Engineer: The target is the uncharacterized ferredoxin-like protein YdhX from Escherichia coli O157:H7: NTRQEKEVRYAMIHDESRCNGCNICARACRKTNHAPAQGSRLSIAHIPVTDNDNETQYHFFRQSCQHCEDAPCIDVCPTGASWRDEQGIVRVEKSQCIGCSYCIGACPYQVRYLNPVTKVADKCDFCAESRLAKGFPPICVSACPEHALIFGREDSPEIQAWLQDNKYYQYQLPGAGKPHLYRRFGQHLIKKENV

The starting binder is a nanobody, numbered sequentially along its chain: EVQLVESGGGLVQPGGSLTLSCAASGSISSDATMAWYRQAPGKKRELVAGITNAGFKTYMDSVKGRFTISRDNAKNSVYLQMNSLRAEDTAVYYCTAKEVDDDSDDVDIYWGQGTLVTVSS

Structure prediction before any mutation:
């Protein structure tokens, strides 16, 4: 009796109901991955949702690579520098990247940038070399004081239980296939100062 | 310094359409969220629609299905397509951009000067 092998991919969960928009994850990402002054692998967008009286509700939306199943950034790369590894992580091989920026234009999520120091494309890679290869989760997961980020193999008991127990959504754009970032919707009140 | 310039306002009959445009000059960070607000005479400023760099959109309930926000990242521009306009949509419409500093807790909010939309027969 032969079991079929399943493709195993990493997934990240952003529980927006726990996120307070503090940006600590993005700062830790910058430090750990040596981001240049003009560029970021990860940002938390502050999206206003309602604005009543002196109060605004915000949706804190993580902007980072979705590690898409049908990644346009891989399709347009002339050298093969953009590729998907065995764990589903979309990677950029710096030694093969010629800095053409085709992948930046092709990404429907607009989460790649050209690093002006290294002259190659950069983006979130789940900290594959800096953390995962050393047995640690991505730095953003470890750094979040509200525990709003969960990371693991998509088929793991932890990820599957979370997905079963919680309402979630994914932000899927046309042409990229399934994203590997799951999200639980949340809104947060931020009071305006009187002026 | 970022400057936001709105255009496209004017007088239109009920049921009509207008497209508002907002062009950003200067450098806007990759995490910037852009939005349209409006303020009618004697009323508080209210959010109309918001959009992330990746194109994730939000709308106030009264404009859903009638208004569409979009952005062109290459031109640093955001647009508001307004269809099926009603008298209660009369207001000055403001473009905004909100940036969160990756290295601190600072938040910068930029506002345009506004463009007047009048819906009247």
């Amino acid at each position: 009796n032969t079991r079929q092998e399943k493709e195993v991919r990493y997934a990240m969960i952003h529980d927006e109901s726990r996120c307070n928009g503090c940006n600590i994850c993005a700062r830790a990402c910058r430090k750990t991955n040596h981001a240049p002054a003009q560029g970021s692998r990860l940002s938390i967008a502050h999206i206003p949702v309602t604005d009543n009286d002196n109060e605004t509700q915000y949706h804190f939306f993580r902007q980072s690579c979705q590690h898409c199943e049908d990644a346009p950034c891989i399709d347009v790369c002339p050298t093969g520098a953009s590729w998907r590894d065995e764990q589903g992580i979309v990677r950029v091989e710096k030694s093969q990247c010629i800095g053409c920026s085709y992948c930046i234009g092709a990404c429907p999520y607009q989460v790649r940038y050209l690093n002006p120091v290294t002259k190659v494309a950069d983006k979130c890679d789940f900290c594959a070399e800096s953390r995962l290869a050393k047995g640690f989760p991505p730095i953003c997961v470890s750094a979040c004081p509200e525990h709003a980020l969960i990371f693991g193999r998509e088929d793991s008991p932890e990820i599957q239980a979370w997905l079963q127990d919680n309402k979630y959504y994914q932000y899927q754009l046309p042409g990229a296939g399934k994203p590997h970032l799951y999200r639980r919707f949340g809104q947060h009140l931020i009071k305006k100062e009187n002026v | 310094e970022v400057q936001l310039v709105e255009s496209g306002g004017g007088l239109v009959q009920p049921g009509g359409s207008l497209t508002l445009s907002c062009a950003a000059s200067g450098s806007i960070s990759s995490d910037a969220t852009m939005a349209w607000y409006r303020q009618a005479p004697g009323k508080k400023r209210e959010l109309v629609a918001g959009i992330t760099n990746a194109g994730f959109k939000t709308y106030m309930d009264s404009v859903k299905g009638r208004f569409t926000i979009s952005r062109d990242n290459a031109k640093n521009s955001v647009y508001l397509q307004m269809n099926s306009l009603r008298a209660e949509d009369t207001a000055v419409y403001y473009c905004t951009a909100k940036e969160v500093d990756d290295d601190s807790d600072d938040v910068d909010i930029y506002w345009g000067q506004g463009t007047l939309v009048t819906v009247s027969s």

Analyst: Every structure and binding effect discussed here is computed, not measured.

Engineer: Binder T58 rests on target I47 and hydrogen-bonds to the backbone of target P48. Is binding preserved, improved, or reduced following T58S?

Analyst: Greatly reduced, the prediction says. The mutant cannot be placed reliably on the target, so its contacts are unknown. Serine keeps the hydroxyl but lacks threonine's methyl, which suggests that this small group matters against I47.

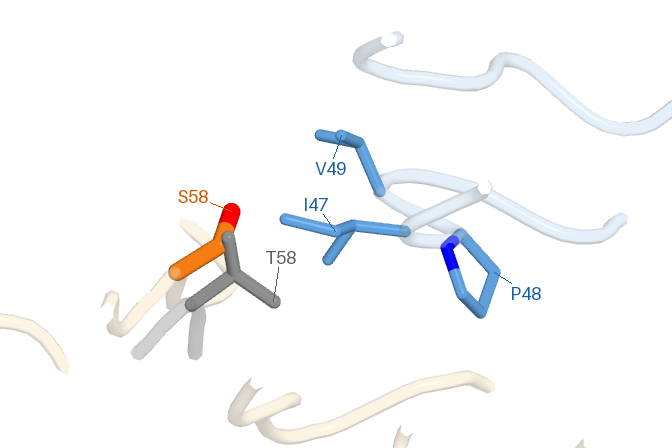
T58S near target I47, P48 and V49, with the old side chain gray, the new one orange and target residues blue. Throughout, dashed lines are the polar contacts of just the one model drawn; the text goes by what most predictions agree on, which may be fewer bonds.

Engineer: Binder K98, in CDR3, lies against target H46 and Y58 and hydrogen-bonds to the tyrosine. Say we put in K98R. Gain, loss, or no real change?

Analyst: A predicted gain, and this mutant becomes the incumbent. Arginine keeps the packing and hydrogen-bonds to both residues, probably because its broad guanidinium group can span them. A salt bridge from binder K44 to target D53 is lost.

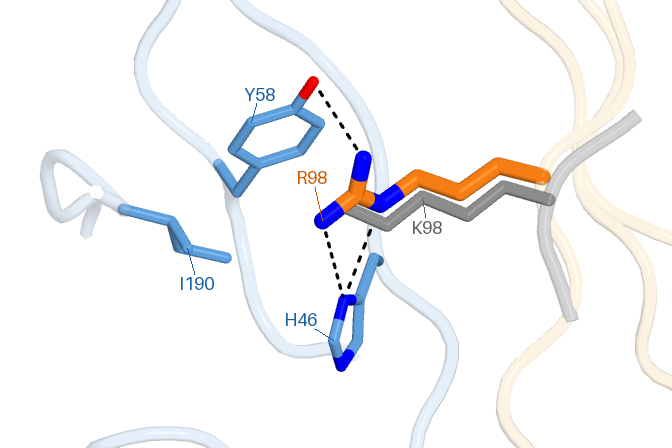
K98R with target H46, Y58 and I190.

Engineer: Binder D101 only grazes target N23. Which direction does binding move with D101Q?

Analyst: It stays about flat in the prediction, so D101 remains. Glutamine's backbone hydrogen-bonds to N23, which needs no particular side chain. Elsewhere, added packing may offset lost polar contacts.

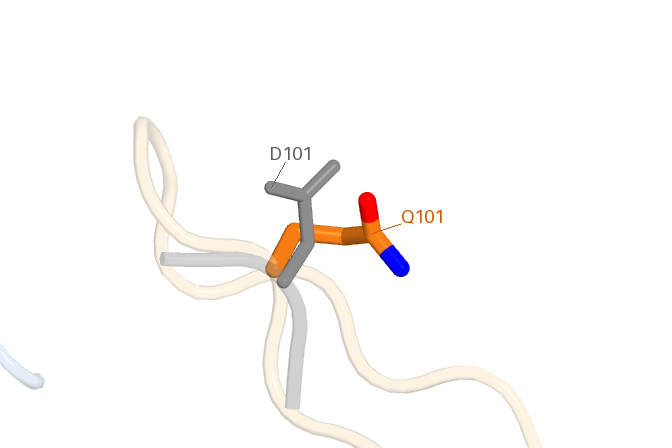
D101Q, with no target residue near enough to draw.

Engineer: Binder R98 packs and hydrogen-bonds with target H46 and Y58. Tell me whether R98E affects binding.

Analyst: It seems to: predicted binding weakens. Glutamate holds on to Y58 and forms a salt bridge with target K192, but lets go of H46. Engaging both rings appears to be worth more than the new charge pair.

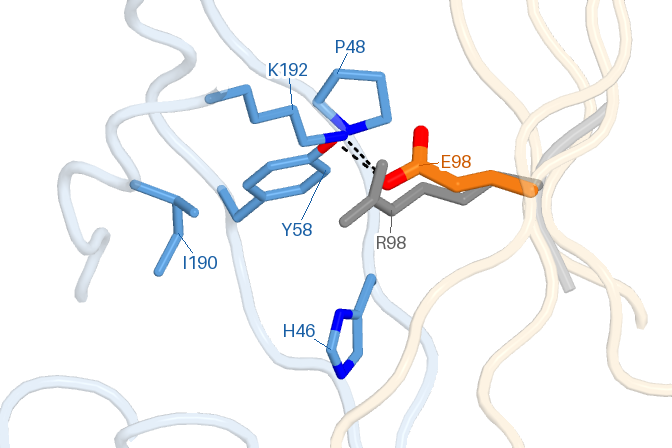
R98E with target H46, Y58 and K192.

Engineer: Binder T52, in CDR2, sits against target A45 and I47. Would T52A tighten or loosen the grip?

Analyst: Loosen it, as modelled. Alanine reaches only I47, and binder A54, R98 and D102 each lose some packing. In this setting, the smaller side chain may change how the loops settle.

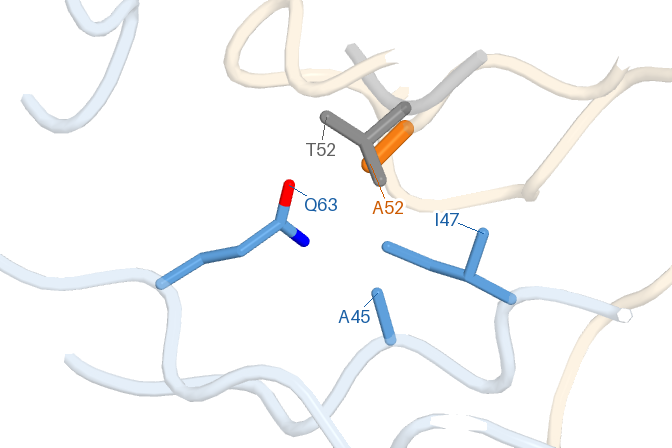
T52A with target A45, I47 and Q63.

Engineer: Binder A54 touches target Y109 and bonds through its backbone to target Y171, while binder D103 forms a salt bridge with target R30. Is binding preserved, improved, or reduced following A54V/D103K?

Analyst: Reduced, by prediction. Valine adds packing on target Q63 and Y171, but lysine puts a positive charge beside R30. Repulsion is a plausible cause, though the two mutations cannot be judged separately.

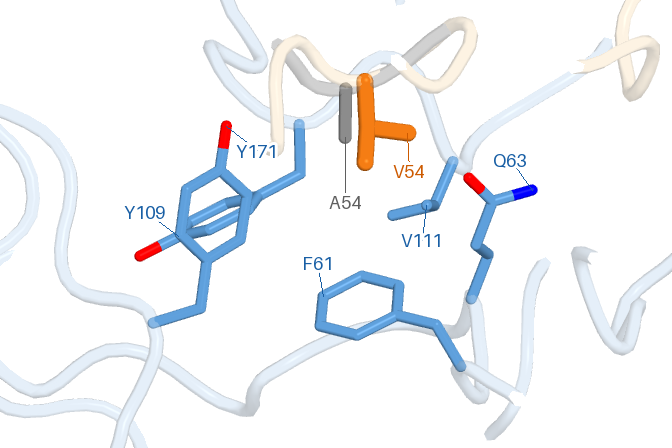
A54V with target F61, Q63, Y109 and Y171.

Engineer: Binder F56 contacts target I47, H59, F61, Y169 and Y171, and binder D102 pairs with the charge of target R30. With F56M/D102H, is there a gain, a loss, or no real change?

Analyst: A computed gain, so both join K98R in the incumbent. Methionine keeps I47, F61 and Y171, including the backbone bond to Y171. Histidine lies against R30, with a hydrogen bond replacing the salt bridge. This pair alone doesn't reveal which mutation helps.

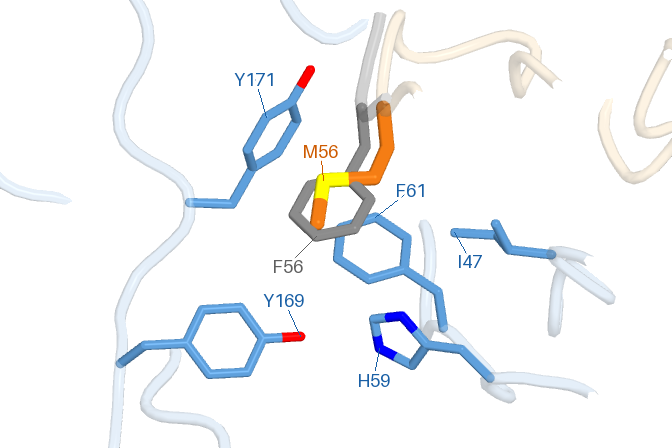
F56M with target I47, H59, F61, Y169 and Y171.

Engineer: Binder T52 now hydrogen-bonds to target Q63 besides touching A45 and I47. Which way does binding move with T52L?

Analyst: Downward, in the prediction. Leucine extends to target F61 but has no hydroxyl for Q63, and binder A54 loses its hold on Q63 too. The extra bulk probably displaces the loop.

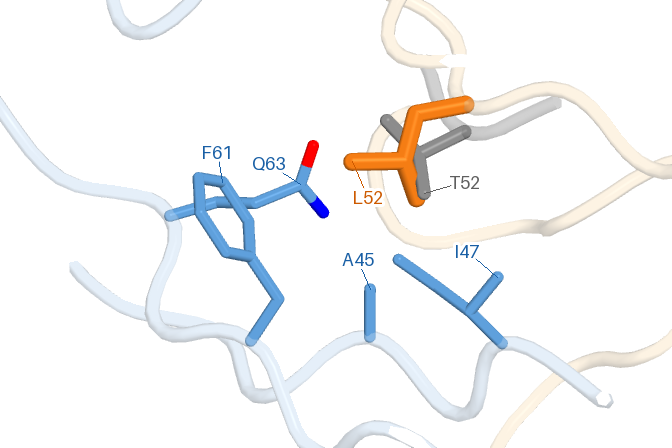
T52L with target A45, I47, F61 and Q63.

Engineer: Binder T33, in CDR1, touches target H46 and hydrogen-bonds to its backbone, while binder D101 brushes target N23. Does T33Y/D101S affect binding?

Analyst: It seems to: modelled binding weakens. Tyrosine lies on target I47 and P48, and serine finds no lasting contact. The binder shifts, and its framework L47 leaves target P48 and V49. The large ring may force that move, although serine could contribute.

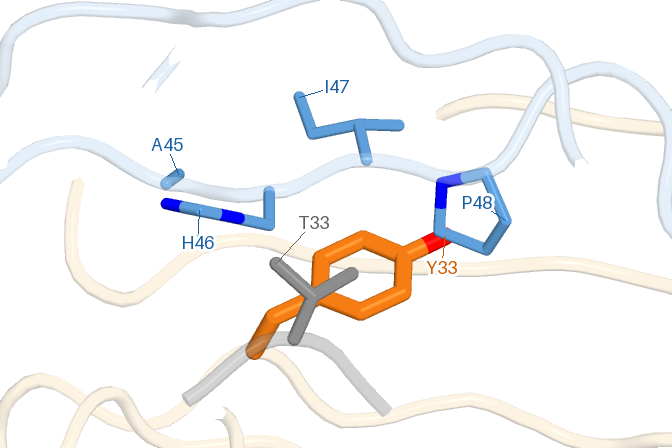
T33Y with target A45, H46, I47 and P48.

Engineer: Binder H102 packs and hydrogen-bonds with target R30. Would H102D tighten or loosen the grip?

Analyst: Loosen it, the prediction says. The salt bridge returns, but binder S104 loses its backbone bond to target R27. This isolates position 102: with M56 present, histidine beats aspartate, perhaps by seating the neighboring loop better.

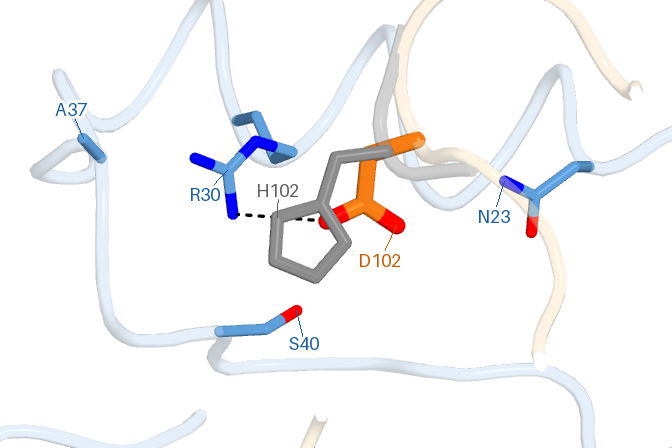
H102D with target N23, R30, A37 and S40.

Engineer: From the same histidine on target R30, is binding preserved, improved, or reduced following H102W?

Analyst: Predicted binding is reduced. Tryptophan spreads across target N23, A26, R27, R30 and S43, yet the hydrogen bond to R30 goes, as do those from binder T33 and R98 to target H46. Making room for the ring seems to disturb contacts elsewhere.

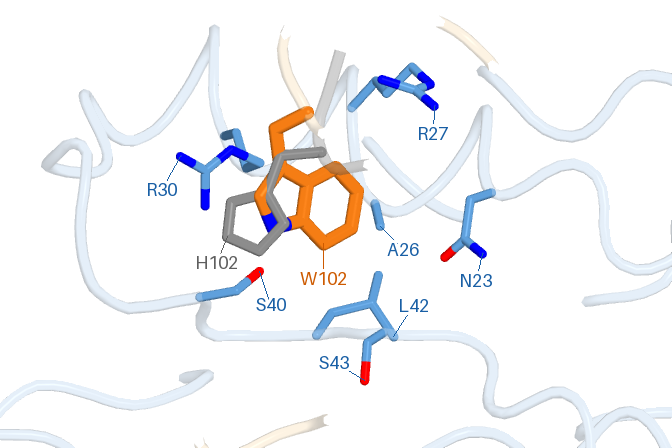
H102W with target N23, A26, R27, R30 and S43.

Engineer: Binder N53 skims target Q63 and Q110, and binder M56 rests on target I47, F61 and Y171. Say we introduce N53S/M56K. Gain, loss, or no real change?

Analyst: No real change is predicted, and the incumbent stays. Serine hydrogen-bonds to Q63, while lysine keeps methionine's contacts, presumably through the hydrocarbon stretch of its side chain. The two effects might also cancel.

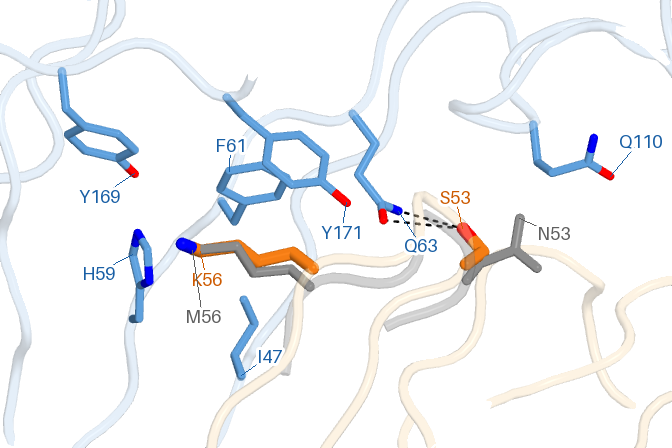
N53S/M56K with target I47, F61, Q63, Q110 and Y171.

Engineer: In the incumbent, binder T58 leans on target I47. Which direction does binding move with T58D?

Analyst: Sharply downward, as computed. Aspartate makes only glancing contact with target V49, and binder M56 also comes off I47. Together with T58S, this suggests that the hydrophobic patch needs threonine's methyl more than a purely polar group.

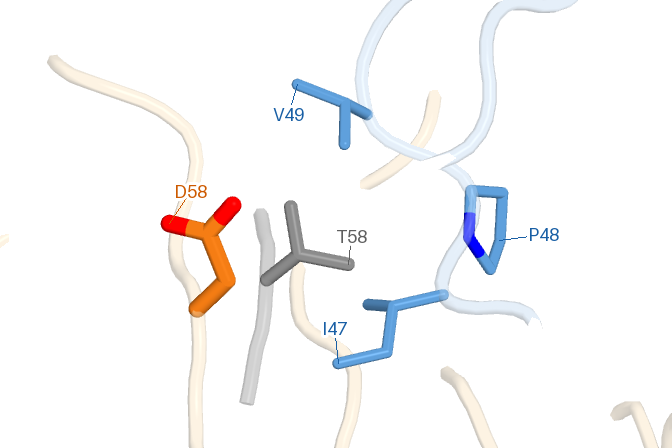
T58D with target I47, P48 and V49.

Engineer: Binder N53 still hardly reaches target Q63 and Q110. Tell me whether N53L affects binding.

Analyst: It seems to: predicted binding improves, and N53L enters the incumbent. Leucine packs against Q110 while its backbone hydrogen-bonds to Q63. Firmer contact with Q110 may steady this part of CDR2.

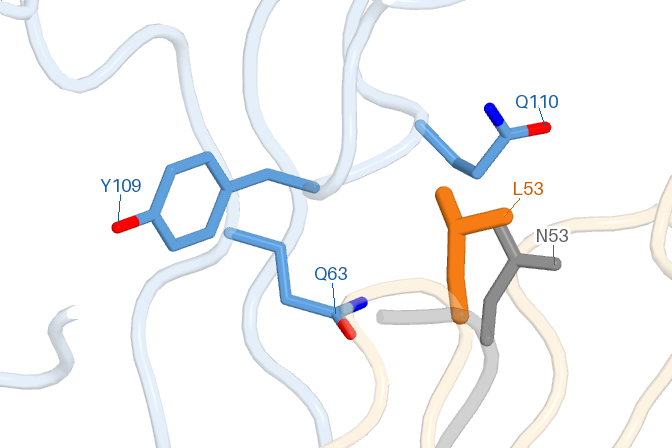
N53L with target Q63, Y109 and Q110.

Engineer: Binder A54 touches target Q63 and Y109, with backbone bonds to Q63 and Y171, and binder H102 holds target R30. Would A54L/H102Y tighten or loosen the grip?

Analyst: Loosen it greatly, by prediction. Leucine adds packing on target F61 and Y171 but loses the Q63 bond. Tyrosine reaches target S40 and S43 but loses the R30 bond. Bulk may be spoiling polar contacts at either site or both.

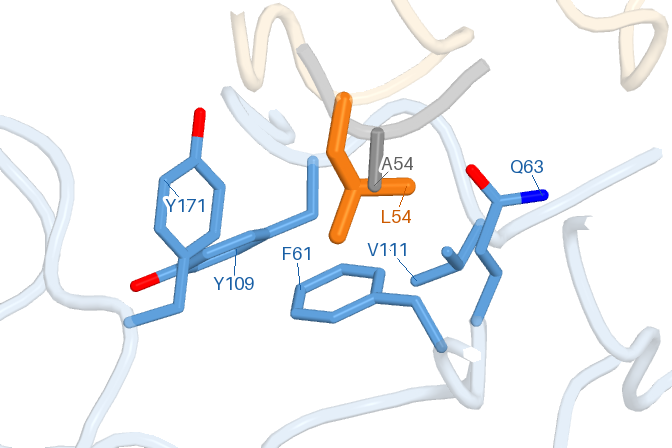
A54L with target F61, Q63, Y109 and Y171.

Engineer: Binder L53 lies against target Q110, its backbone bonded to target Q63. Is binding preserved, improved, or reduced following L53Q?

Analyst: Preserved, as modelled, so leucine stays. Glutamine keeps the Q63 bond and hydrogen-bonds to the backbone of Q110. Apparently either polar or nonpolar contact with Q110 can serve.

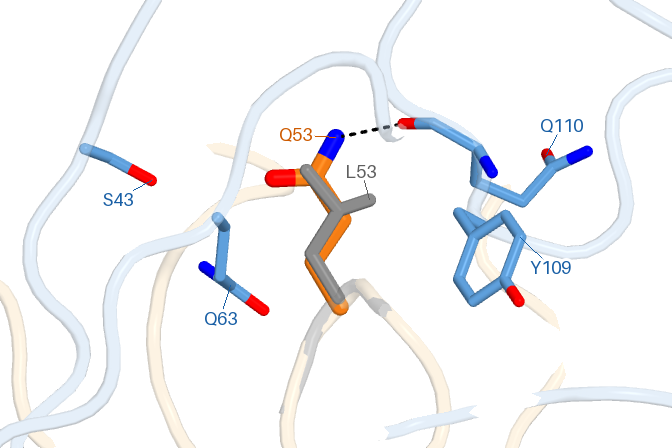
L53Q with target S43, Q63, Y109 and Q110.

Engineer: Binder M56 nestles among target I47, F61 and Y171. Suppose we make M56V. Gain, loss, or no real change?

Analyst: A predicted loss. Valine has the same partners, so those contacts don't explain it. A short, branched side chain may fill the space less well than a longer one.

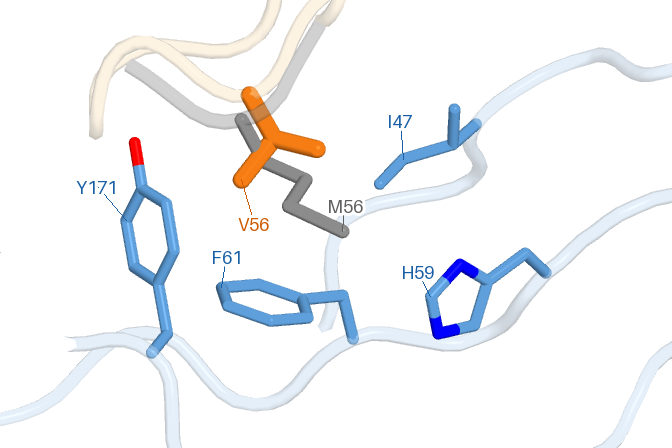
M56V with target I47, H59, F61 and Y171.

Engineer: Binder T52 touches target A45 and I47 and hydrogen-bonds to target Q63. On the present incumbent, which direction does binding move with T52A?

Analyst: Upward, in the prediction, and the mutation is kept. Alanine again touches only I47, and binder T33 loses its bond to the backbone of target H46, so the contacts offer no explanation. The same mutation hurt before F56M, D102H and N53L were present, which suggests that its effect depends on those residues.

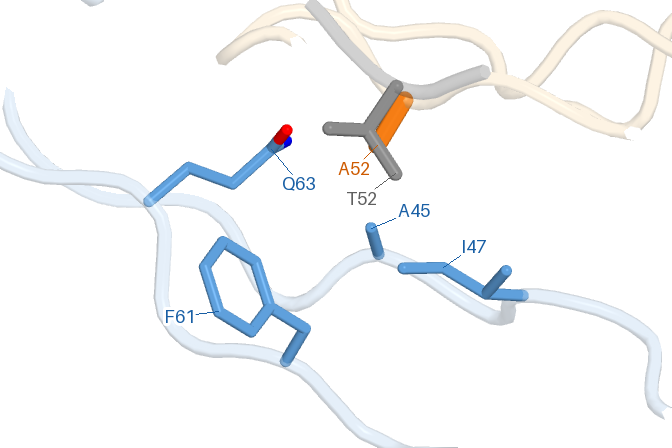
T52A with target A45, I47, F61 and Q63.

Engineer: Binder H102 still packs and hydrogen-bonds with target R30. Would H102L tighten or loosen the grip?

Analyst: Likely neither, going by the prediction, so histidine stays. Leucine gives up the hydrogen bond but lies against target N23, R30 and S43. Packing by a medium-sized side chain may make up the difference.

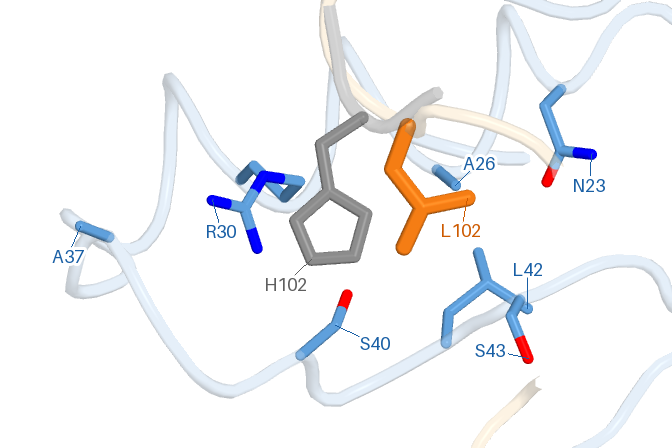
H102L with target N23, R30, S40 and S43.

Engineer: Which design comes out best overall?

Analyst: The one carrying T52A/N53L/F56M/K98R/D102H, which has a confidently modelled interface and is predicted to bind far better than the start: EVQLVESGGGLVQPGGSLTLSCAASGSISSDATMAWYRQAPGKKRELVAGIALAGMKTYMDSVKGRFTISRDNAKNSVYLQMNSLRAEDTAVYYCTAREVDHDSDDVDIYWGQGTLVTVSS

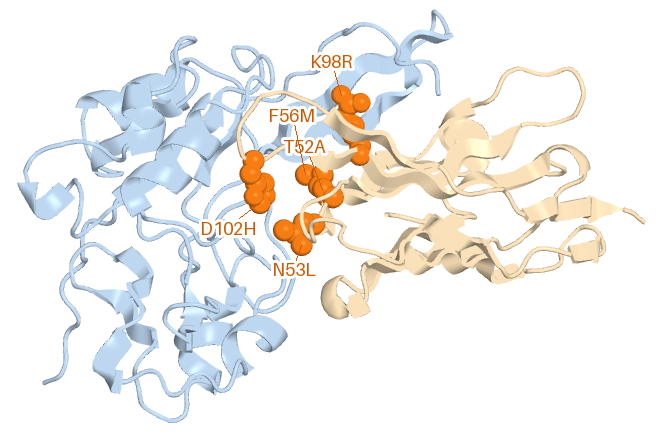
The final complex, with the target pale blue, the binder pale orange and side chains that differ from the start as orange spheres.

Engineer: What does this target want from a binder?

Analyst: The predictions favor a CDR2 fitted closely against target I47, F61 and Y171, with backbone hydrogen bonds from binder positions 53 to 56 to target Q63 and Y171. On the binder, they favor threonine at 58, a long side chain such as methionine at 56, and leucine or glutamine at 53 to reach target Q110. Position 52 does best small, with alanine or threonine preferred according to the surrounding sequence. Alanine is the safer choice at 54, though larger residues appear there only in double mutants.

In CDR3, they favor arginine at 98 to span target H46 and Y58, and histidine or leucine at 102 against target R30. Position 101 tolerates glutamine as well as aspartate. Binder T33 and L47 add packing along the target strand from H46 to V49.

The predictions argue most strongly against serine or aspartate at binder position 58, and also against leucine at 52, valine at 56, glutamate at 98, and aspartate or tryptophan at 102. On this surface, extra bulk or a new salt bridge tends not to improve predicted binding when it costs existing hydrogen bonds.